Client: The target is Immunity protein 8 from Tenacibaculum, possibly just one domain of it: MKAVIKTMHSADLNVILGKDFEEYEPIEKDFFGFDFSIEVGPLNERGQEIFNFLVASPKFLTERYYHQKGKKAVFGRHIIIMFEYDFNELYTLVNEYIKKLDEPNWDILATKIGRIGRWEFEDYQE

The starting design is a 65-residue minibinder: MKKFDLDEDKKKLAPYLVKRFLKHSDKDEDSKKQIQRLKRHKERFNDVADSLEINVRILNEELDR

Folding the sequences together gives this model.
């Protein structure tokens, strides 16, 4: 079973800018950060599930955690660190990881995608 | 150009995320799964609000130049 990205969005960028985040360019290429969500499902099948990331440059992480919250250390769970903003690099990074996956069923696929992005059913038990 | 209003943008965030949640809801989905989706949406709201605040500040500082 193969996986495919079906949609992508950024909640904060969509709310602030009122437009598609694929057209987003930060004022400084090394100072940006935003919520990033992908909807991923089985190739050639209906359905998708949500995997969420923080996409951020090191300067943004410093501002959010060190300057604003006084944190000297944080866990980097589900963070995509980008040193210079480029939408195509972001897409390629995530898509190349997902494109390599081939697993017996969706739950194994989604667990492996959950290694890079916060899967909405992470740690979910029946 | 008008400055970005943090309070107005924060007010838009919850409806945006609710709309995304409803798009993914399935009437036949197990109620435990629906509760899990809601829990994740509530957690995501807080994380998004933090990044939104920083972005609004960055944009307004640029407009002041």
């Amino acid at each position: 079973m193969k996986a495919v990205i079906k949609t992508m969005h950024s909640a904060d960028l969509n709310v602030i800018l009122g437009k598609d985040f694929e057209e987003y360019e930060p004022i400084e290429k090394d100072f940006f950060g935003f919520d990033f969500s992908i909807e991923v499902g089985p190739l050639n099948e209906r359905g998708q599930e949500i995997f969420n990331f923080l996409v951020a440059s090191p300067k943004f992480l410093t501002e959010r955690y060190y300057h604003q919250k006084g944190k000297k250390a944080v866990f980097g769970r589900h963070i995509i660190i980008m040193f210079e903003y480029d939408f195509n690099e972001l897409y390629t990074l995530v898509n190349e990881y997902i494109k390599k996956l081939d697993e017996p069923n969706w739950d194994i696929l989604a667990t492996k995608i959950g290694r890079i992005g916060r899967w909405e059913f992470e740690d979910y038990q029946e | 150009m008008k400055k970005f209003d943090l309070d107005e943008d924060k007010k838009k965030l919850a409806p945006y995320l609710v709309k995304r949640f409803l798009k993914h809801s399935d009437k036949d989905e197990d109620s435990k799964k629906q509760i899990q989706r809601l829990k994740r949406h509530k957690e995501r709201f807080n994380d998004v609000a933090d990044s939104l605040e920083i972005n609004v500040r960055i944009l307004n500082e640029e407009l002041d130049r």

How does it sit?

Consultant: It uses two helices. The first covers target H9, A11, V15 and I16 and reaches E39. The second runs from target F121 and Y124, past D35 and D12, to F60, E63 and R64. All structures here, and all verdicts on whether binding rises, falls or holds, come from computation rather than measurement.

Client: What about D9F with V48H? Binder D9 touches target V15 and I16, while V48 rests on target A11, D12 and D35.

Consultant: Predicted affinity is lower. F9 keeps the same neighbors, and H48 adds hydrogen bonds to both aspartates, but binder F4 and K12 lose their contacts. Histidine may be too bulky here, though D9F could also be responsible.

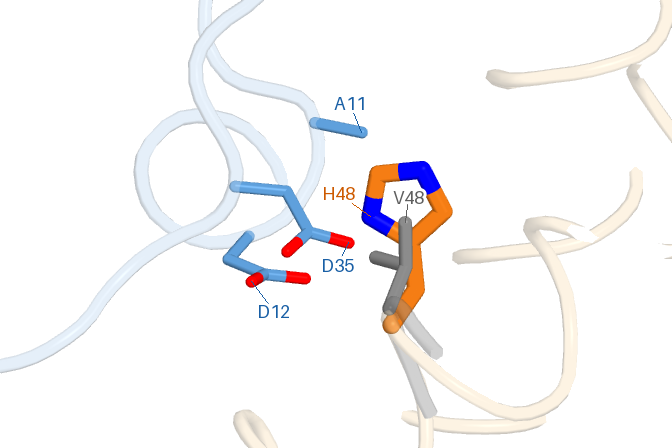
V48H beside target A11, D12 and D35, with the old side chain gray, the new one orange and target residues blue. Only one of the repeated predictions is pictured each time, with dashes for its possible hydrogen bonds; the discussion ignores those that don't recur across predictions.

Client: And R37K with V48A? Binder R37 lies against target E120 and F121, forming a salt bridge with E120.

Consultant: This is computed to be favorable and becomes the best design so far. K37 keeps both neighbors without the salt bridge, and A48 touches only target D35. A small side chain may let the helix settle more comfortably, but neither change is tested alone.

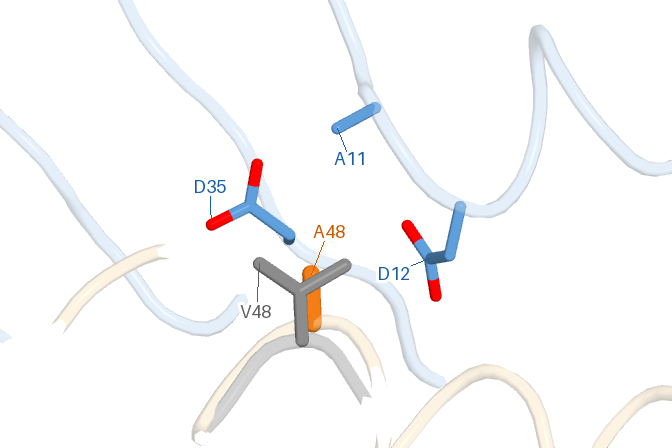
V48A with target A11, D12 and D35.

Client: From there, E29R and R57E? Binder E29 grazes target F121, and R57 forms a salt bridge with target E63.

Consultant: They are predicted to diminish binding sharply. R29 has no stable contact, while E57 puts a negative charge near target E63. Turning attraction into repulsion is the likelier cause.

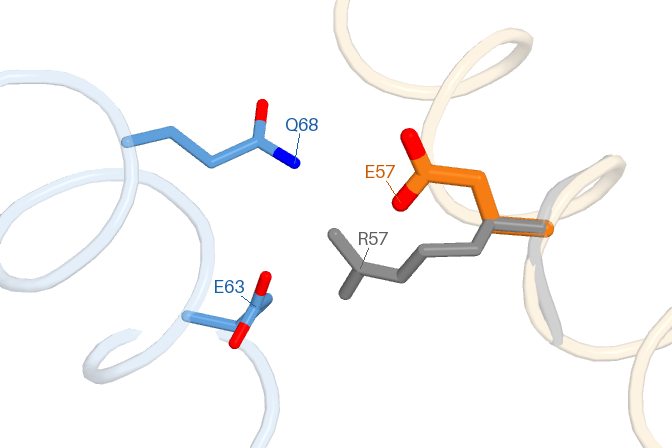
R57E near target E63 and Q68.

Client: What about R44T and A48V? Binder R44 hydrogen-bonds to target H9 and S37 and pairs with D35, which A48 also touches.

Consultant: The variant is computed to be unfavorable. T44 hydrogen-bonds to target R118 instead, and V48 regains target A11 and D12. Threonine is probably too short to replace arginine's polar network, and the returning valine may add to the cost.

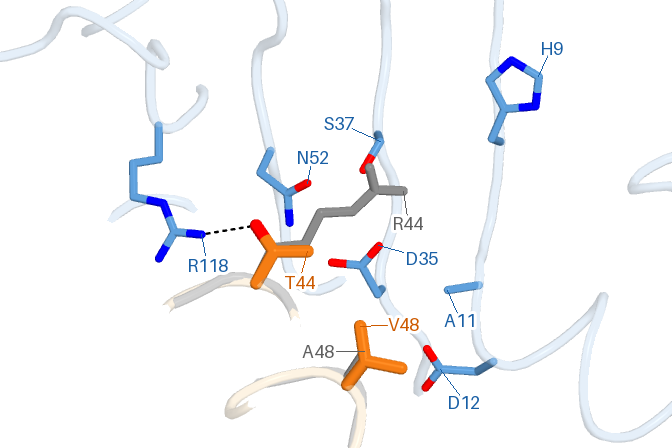
R44T and A48V among target H9, D12, D35, S37 and R118.

Client: How about K12L and D47N? Binder K12 touches target V15, and D47 has a salt bridge to target R64.

Consultant: The pair is predicted to be neutral and is not kept. L12 still touches V15, while N47 only brushes target D35, N52 and R64. That salt bridge seems dispensable, unless the leucine offsets its loss.

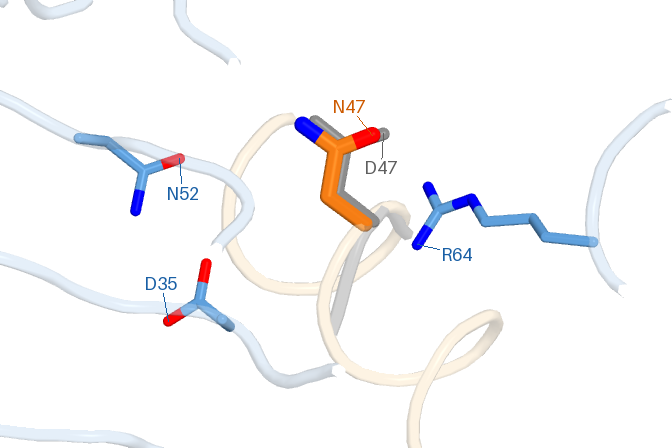
D47N near target D35, N52 and R64.

Client: And V18Y with F21Y? Neither binder residue has a lasting contact with the target.

Consultant: These are predicted to boost binding, making this the best design so far. Neither tyrosine makes steady contact either, and binder K37 loses target E120, so the contacts do not explain the gain.

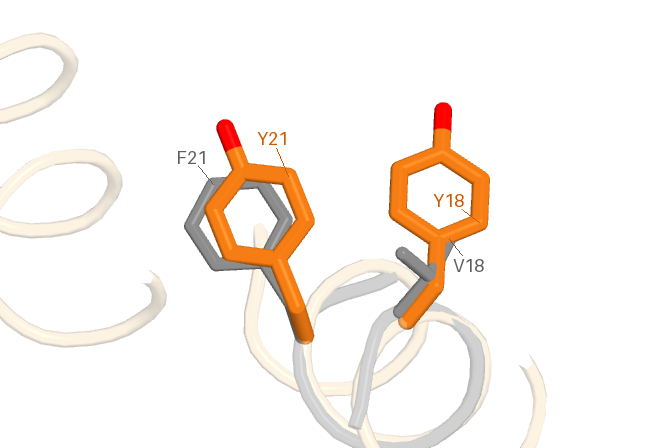
V18Y and F21Y, with no target residue close enough to be drawn.

Client: With the tyrosines in place, what about H24K and D30S? Binder H24 touches target I50 and hydrogen-bonds to E120, while D30 skims target Y124.

Consultant: Predicted affinity is about the same, so neither is adopted. K24 loses contact, but S30 hydrogen-bonds to Y124, and binder Y21 now meets target S37, E39 and I50. The gains and losses may cancel.

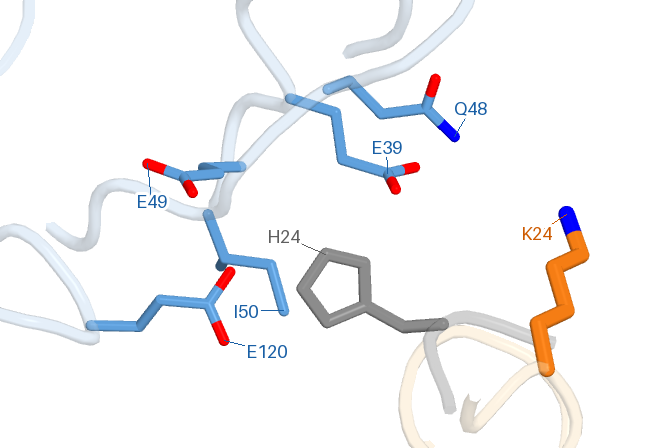
H24K near target E39, Q48, I50 and E120.

Client: L17N and E62G? Binder L17 sits on target A11, and E62 on target I27.

Consultant: This is computed to be strongly unfavorable. N17 loses its contact and G62 hardly reaches I27. Asparagine is a poor substitute for nonpolar packing, and glycine tends to loosen helices, so either could contribute.

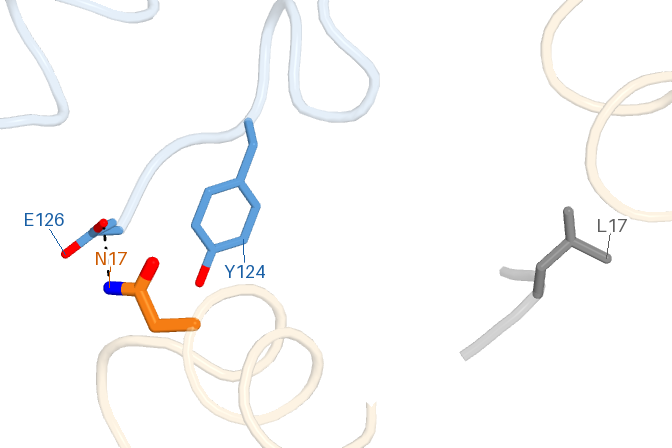
L17N, with the old binder laid onto the new pose and target Y124 and E126 drawn.

Client: What about E43K with E62L? Binder E43 forms a salt bridge with target R118, and E62 again starts on target I27.

Consultant: Predicted affinity is much lower. L62 touches target I27 and E28, but K43 brings a positive charge up to R118. That repulsion is a plausible cause, though losing the glutamate at 62 may matter too.

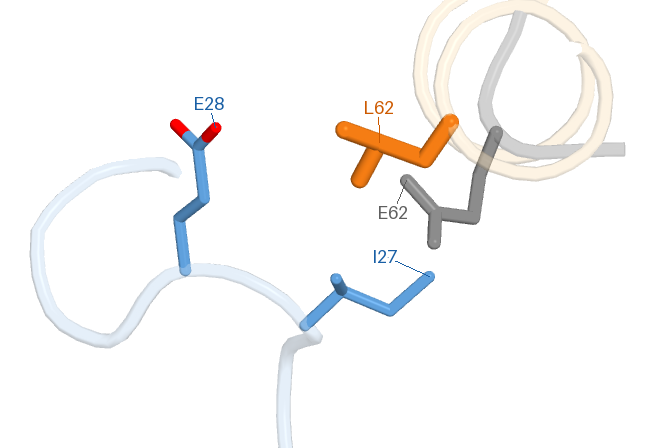
E62L beside target I27 and E28.

Client: And R20D with I54R? Binder R20 hydrogen-bonds to target H9, while I54 nestles against target F60, E63, R64 and Q68.

Consultant: The pair is predicted to be severely deleterious, and no reliable bound arrangement emerges. Any reason is therefore tentative: aspartate may fall short of H9 and be repelled by target E39, while arginine would crowd a charge against target F60 and R64.

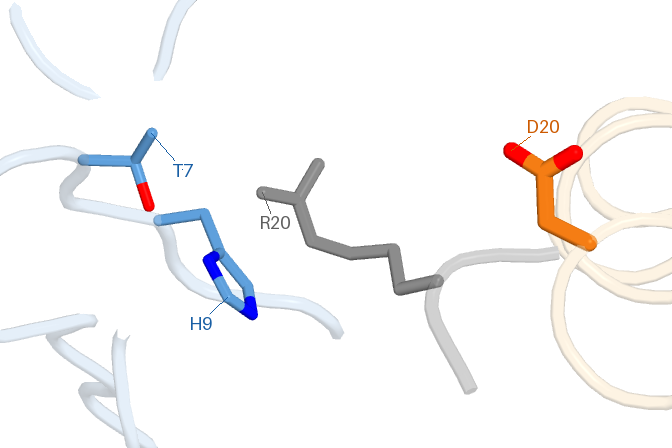
R20D near target T7 and H9, with the variant laid onto the earlier design's pose.

Client: What about R40Y, R44L, L52K and I58M? Binder R40 hydrogen-bonds to the backbone of target E120 and E122, and R44 now meets target I50 and N52. L52 touches target D12 and I16, and I58 touches target F31.

Consultant: Together they are predicted to diminish binding greatly, with the binder's placement left uncertain. Removing both arginines' hydrogen bonds and putting a charge beside target I16 could each hurt, but the effects cannot be separated.

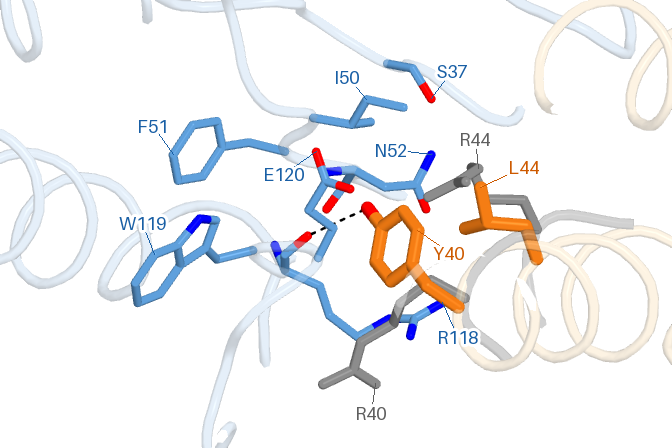
R40Y and R44L near target S37, I50, N52, R118 and E120.

Client: D9N, E29D, E43Y and A48G? Binder D9 touches target V15, E29 has no firm contact, E43 pairs with target R118, and A48 touches target D35.

Consultant: This set is computed to be highly unfavorable, and the complex cannot be modelled with confidence. Tyrosine cannot form the salt bridge, and glycine may destabilize the helix, though both explanations are conjecture.

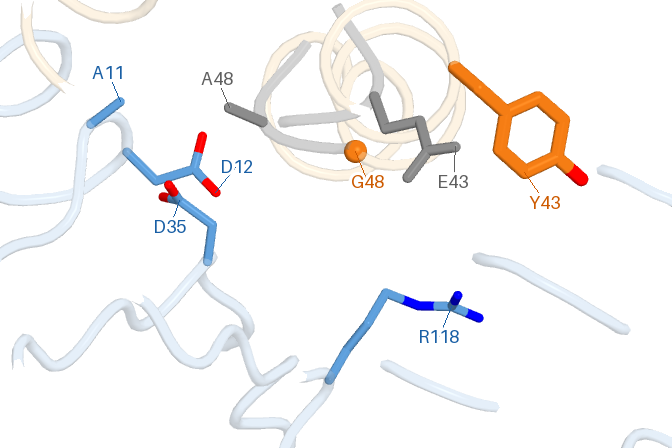
A48G and E43Y with target A11, D12, D35 and R118.

Client: And E29D with E43N, starting from that same free E29 and the E43 bridge to target R118?

Consultant: Predicted affinity is lower. Neither new residue holds on to the target, and binder D47 also loses a salt bridge it had formed with R118. Since position 29 makes no steady contact before or after, the missing charge at 43 is the likelier reason, which fits the lysine and tyrosine results.

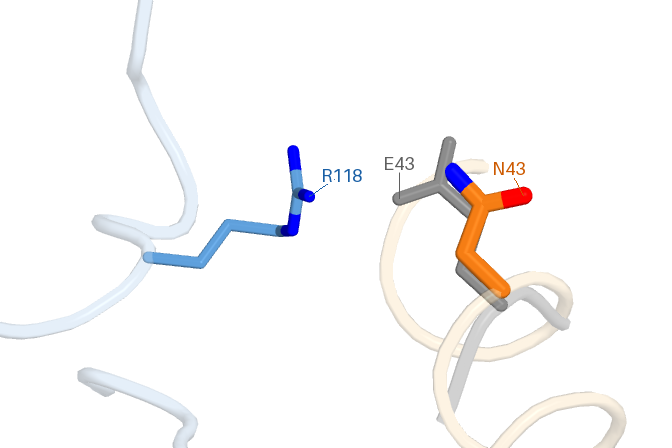
E43N beside target R118.

Client: How about L17R and R20N? Binder L17 rests on target A11, and R20 bonds to target H9.

Consultant: They are predicted to be strongly deleterious. R17 makes no stable contact, and N20 scarcely reaches H9. As with the earlier variants at these positions, losing the hold on target H9 and A11 probably matters, but each position's share is unclear.

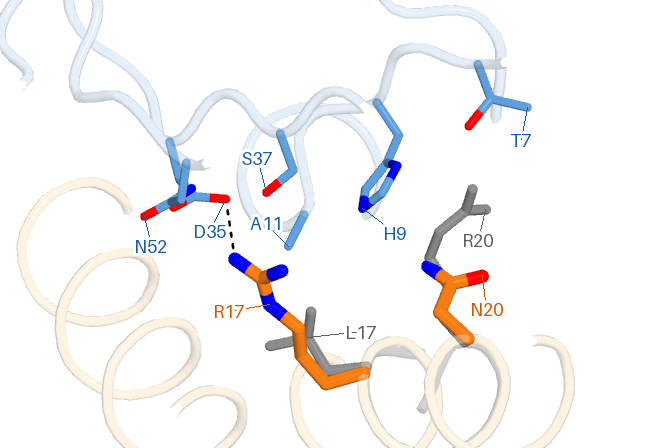
R20N and L17R near target H9, A11, D35 and S37.

Client: What about P15K, R20H, D47S and S51N? Binder P15 is clear of the target, and R20 bonds to target H9. D47 pairs with target R118 but lies near the like-charged D35. S51 touches target F34 and hydrogen-bonds to R64.

Consultant: The combination is predicted to be beneficial and becomes the best design so far. H20 lies against target H9 and I50 and hydrogen-bonds to E39. S47 bonds to target R64, and N51 links target D12 and R64 while touching F34 and F60. K15 makes no steady contact, but removing proline may stabilize its helix. The new hydrogen bonds and relief of repulsion near D35 may also help, though no single change can be credited.

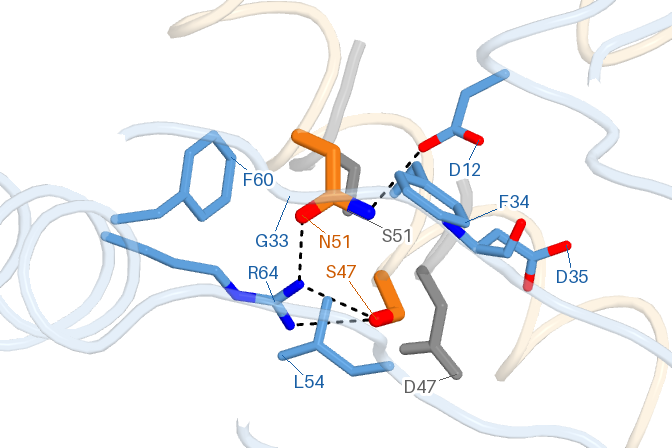
S51N and D47S among target D12, F34, D35, F60 and R64.

Client: On that design, H24K with N46E? Binder H24 touches target I50, and N46 has no regular partner.

Consultant: This is computed to be unfavorable. Neither new residue engages the target, and binder H20 loses target H9, E39 and I50. H24K was tolerated alongside D30S when position 20 was arginine, so H24 may now help position H20, although N46E could contribute.

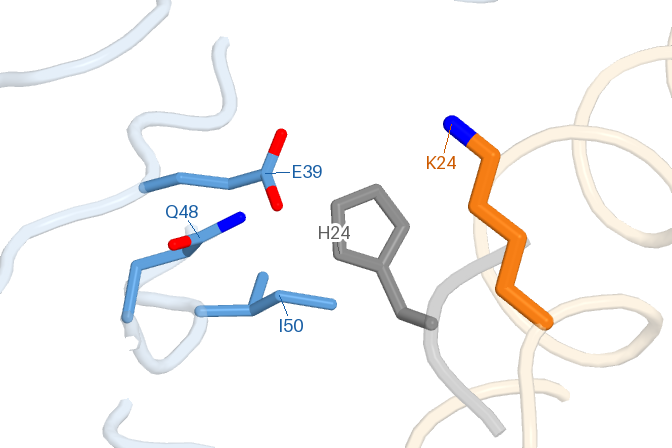
H24K near target E39, Q48 and I50.

Client: And K12H, I54V, I58L and L59S? Binder K12 touches target V15, I54 the target patch around F60, I58 target F31, and L59 target I16.

Consultant: These are predicted to diminish binding. H12, V54 and L58 keep most of the old contacts, but S59 lets go of I16, and binder E43 loses its bridge to target R118. Reduced nonpolar packing is a plausible cause.

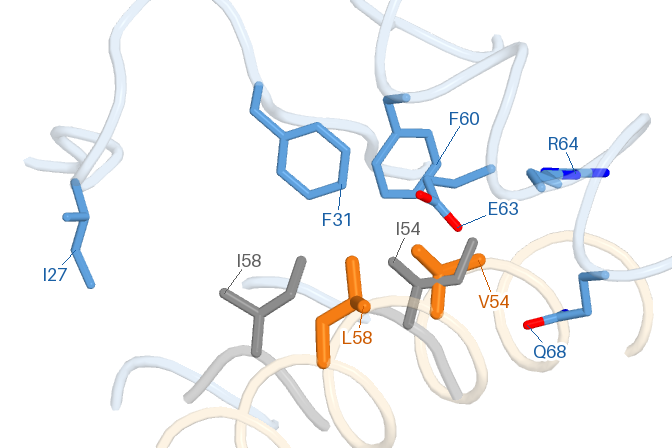
I54V and I58L near target F31, F60, E63, R64 and Q68.

Client: Which design is best overall?

Consultant: The one carrying P15K, V18Y, R20H, F21Y, R37K, D47S, V48A and S51N. Its predicted affinity is far higher than the starting design's, and its interface is modelled with confidence.

Its sequence is: MKKFDLDEDKKKLAKYLYKHYLKHSDKDEDSKKQIQKLKRHKERFNSAADNLEINVRILNEELDR

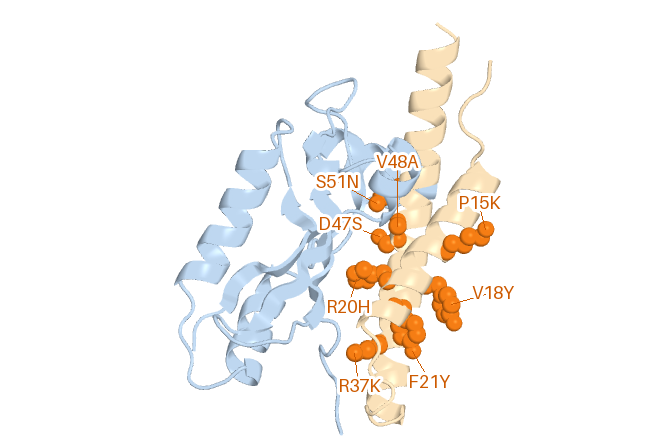
The final complex, with the target pale blue, the binder pale orange and side chains that differ from the start as orange spheres.

Client: So what does this target want from a binder?

Consultant: The changes came in groups, so preferences for single positions are inferences. The predictions favor complementary charges, with binder E43 facing target R118 and binder R57 facing target E63. They favor nonpolar side chains at binder L17 on target A11, L52 and L59 on target I16, I54 on target F60, and I58 on target F31.

Polar side chains need the right reach: binder R40 to the target backbone at E120 and E122, R44 to target H9, D35 and S37, and H20, with H24 beside it, to target H9, E39 and I50. Near target D12 and R64, the favored combination is a small alanine at binder 48 with uncharged hydrogen-bonding residues at 47 and 51. Binder Y18, Y21 and E62 are worth keeping, although the contacts do little to explain why.

The predictions argue against like charges facing target E63 or R118, polar replacements at the nonpolar contacts, aspartate or asparagine at binder 20, bulk at 48, and glycine at 48 or 62.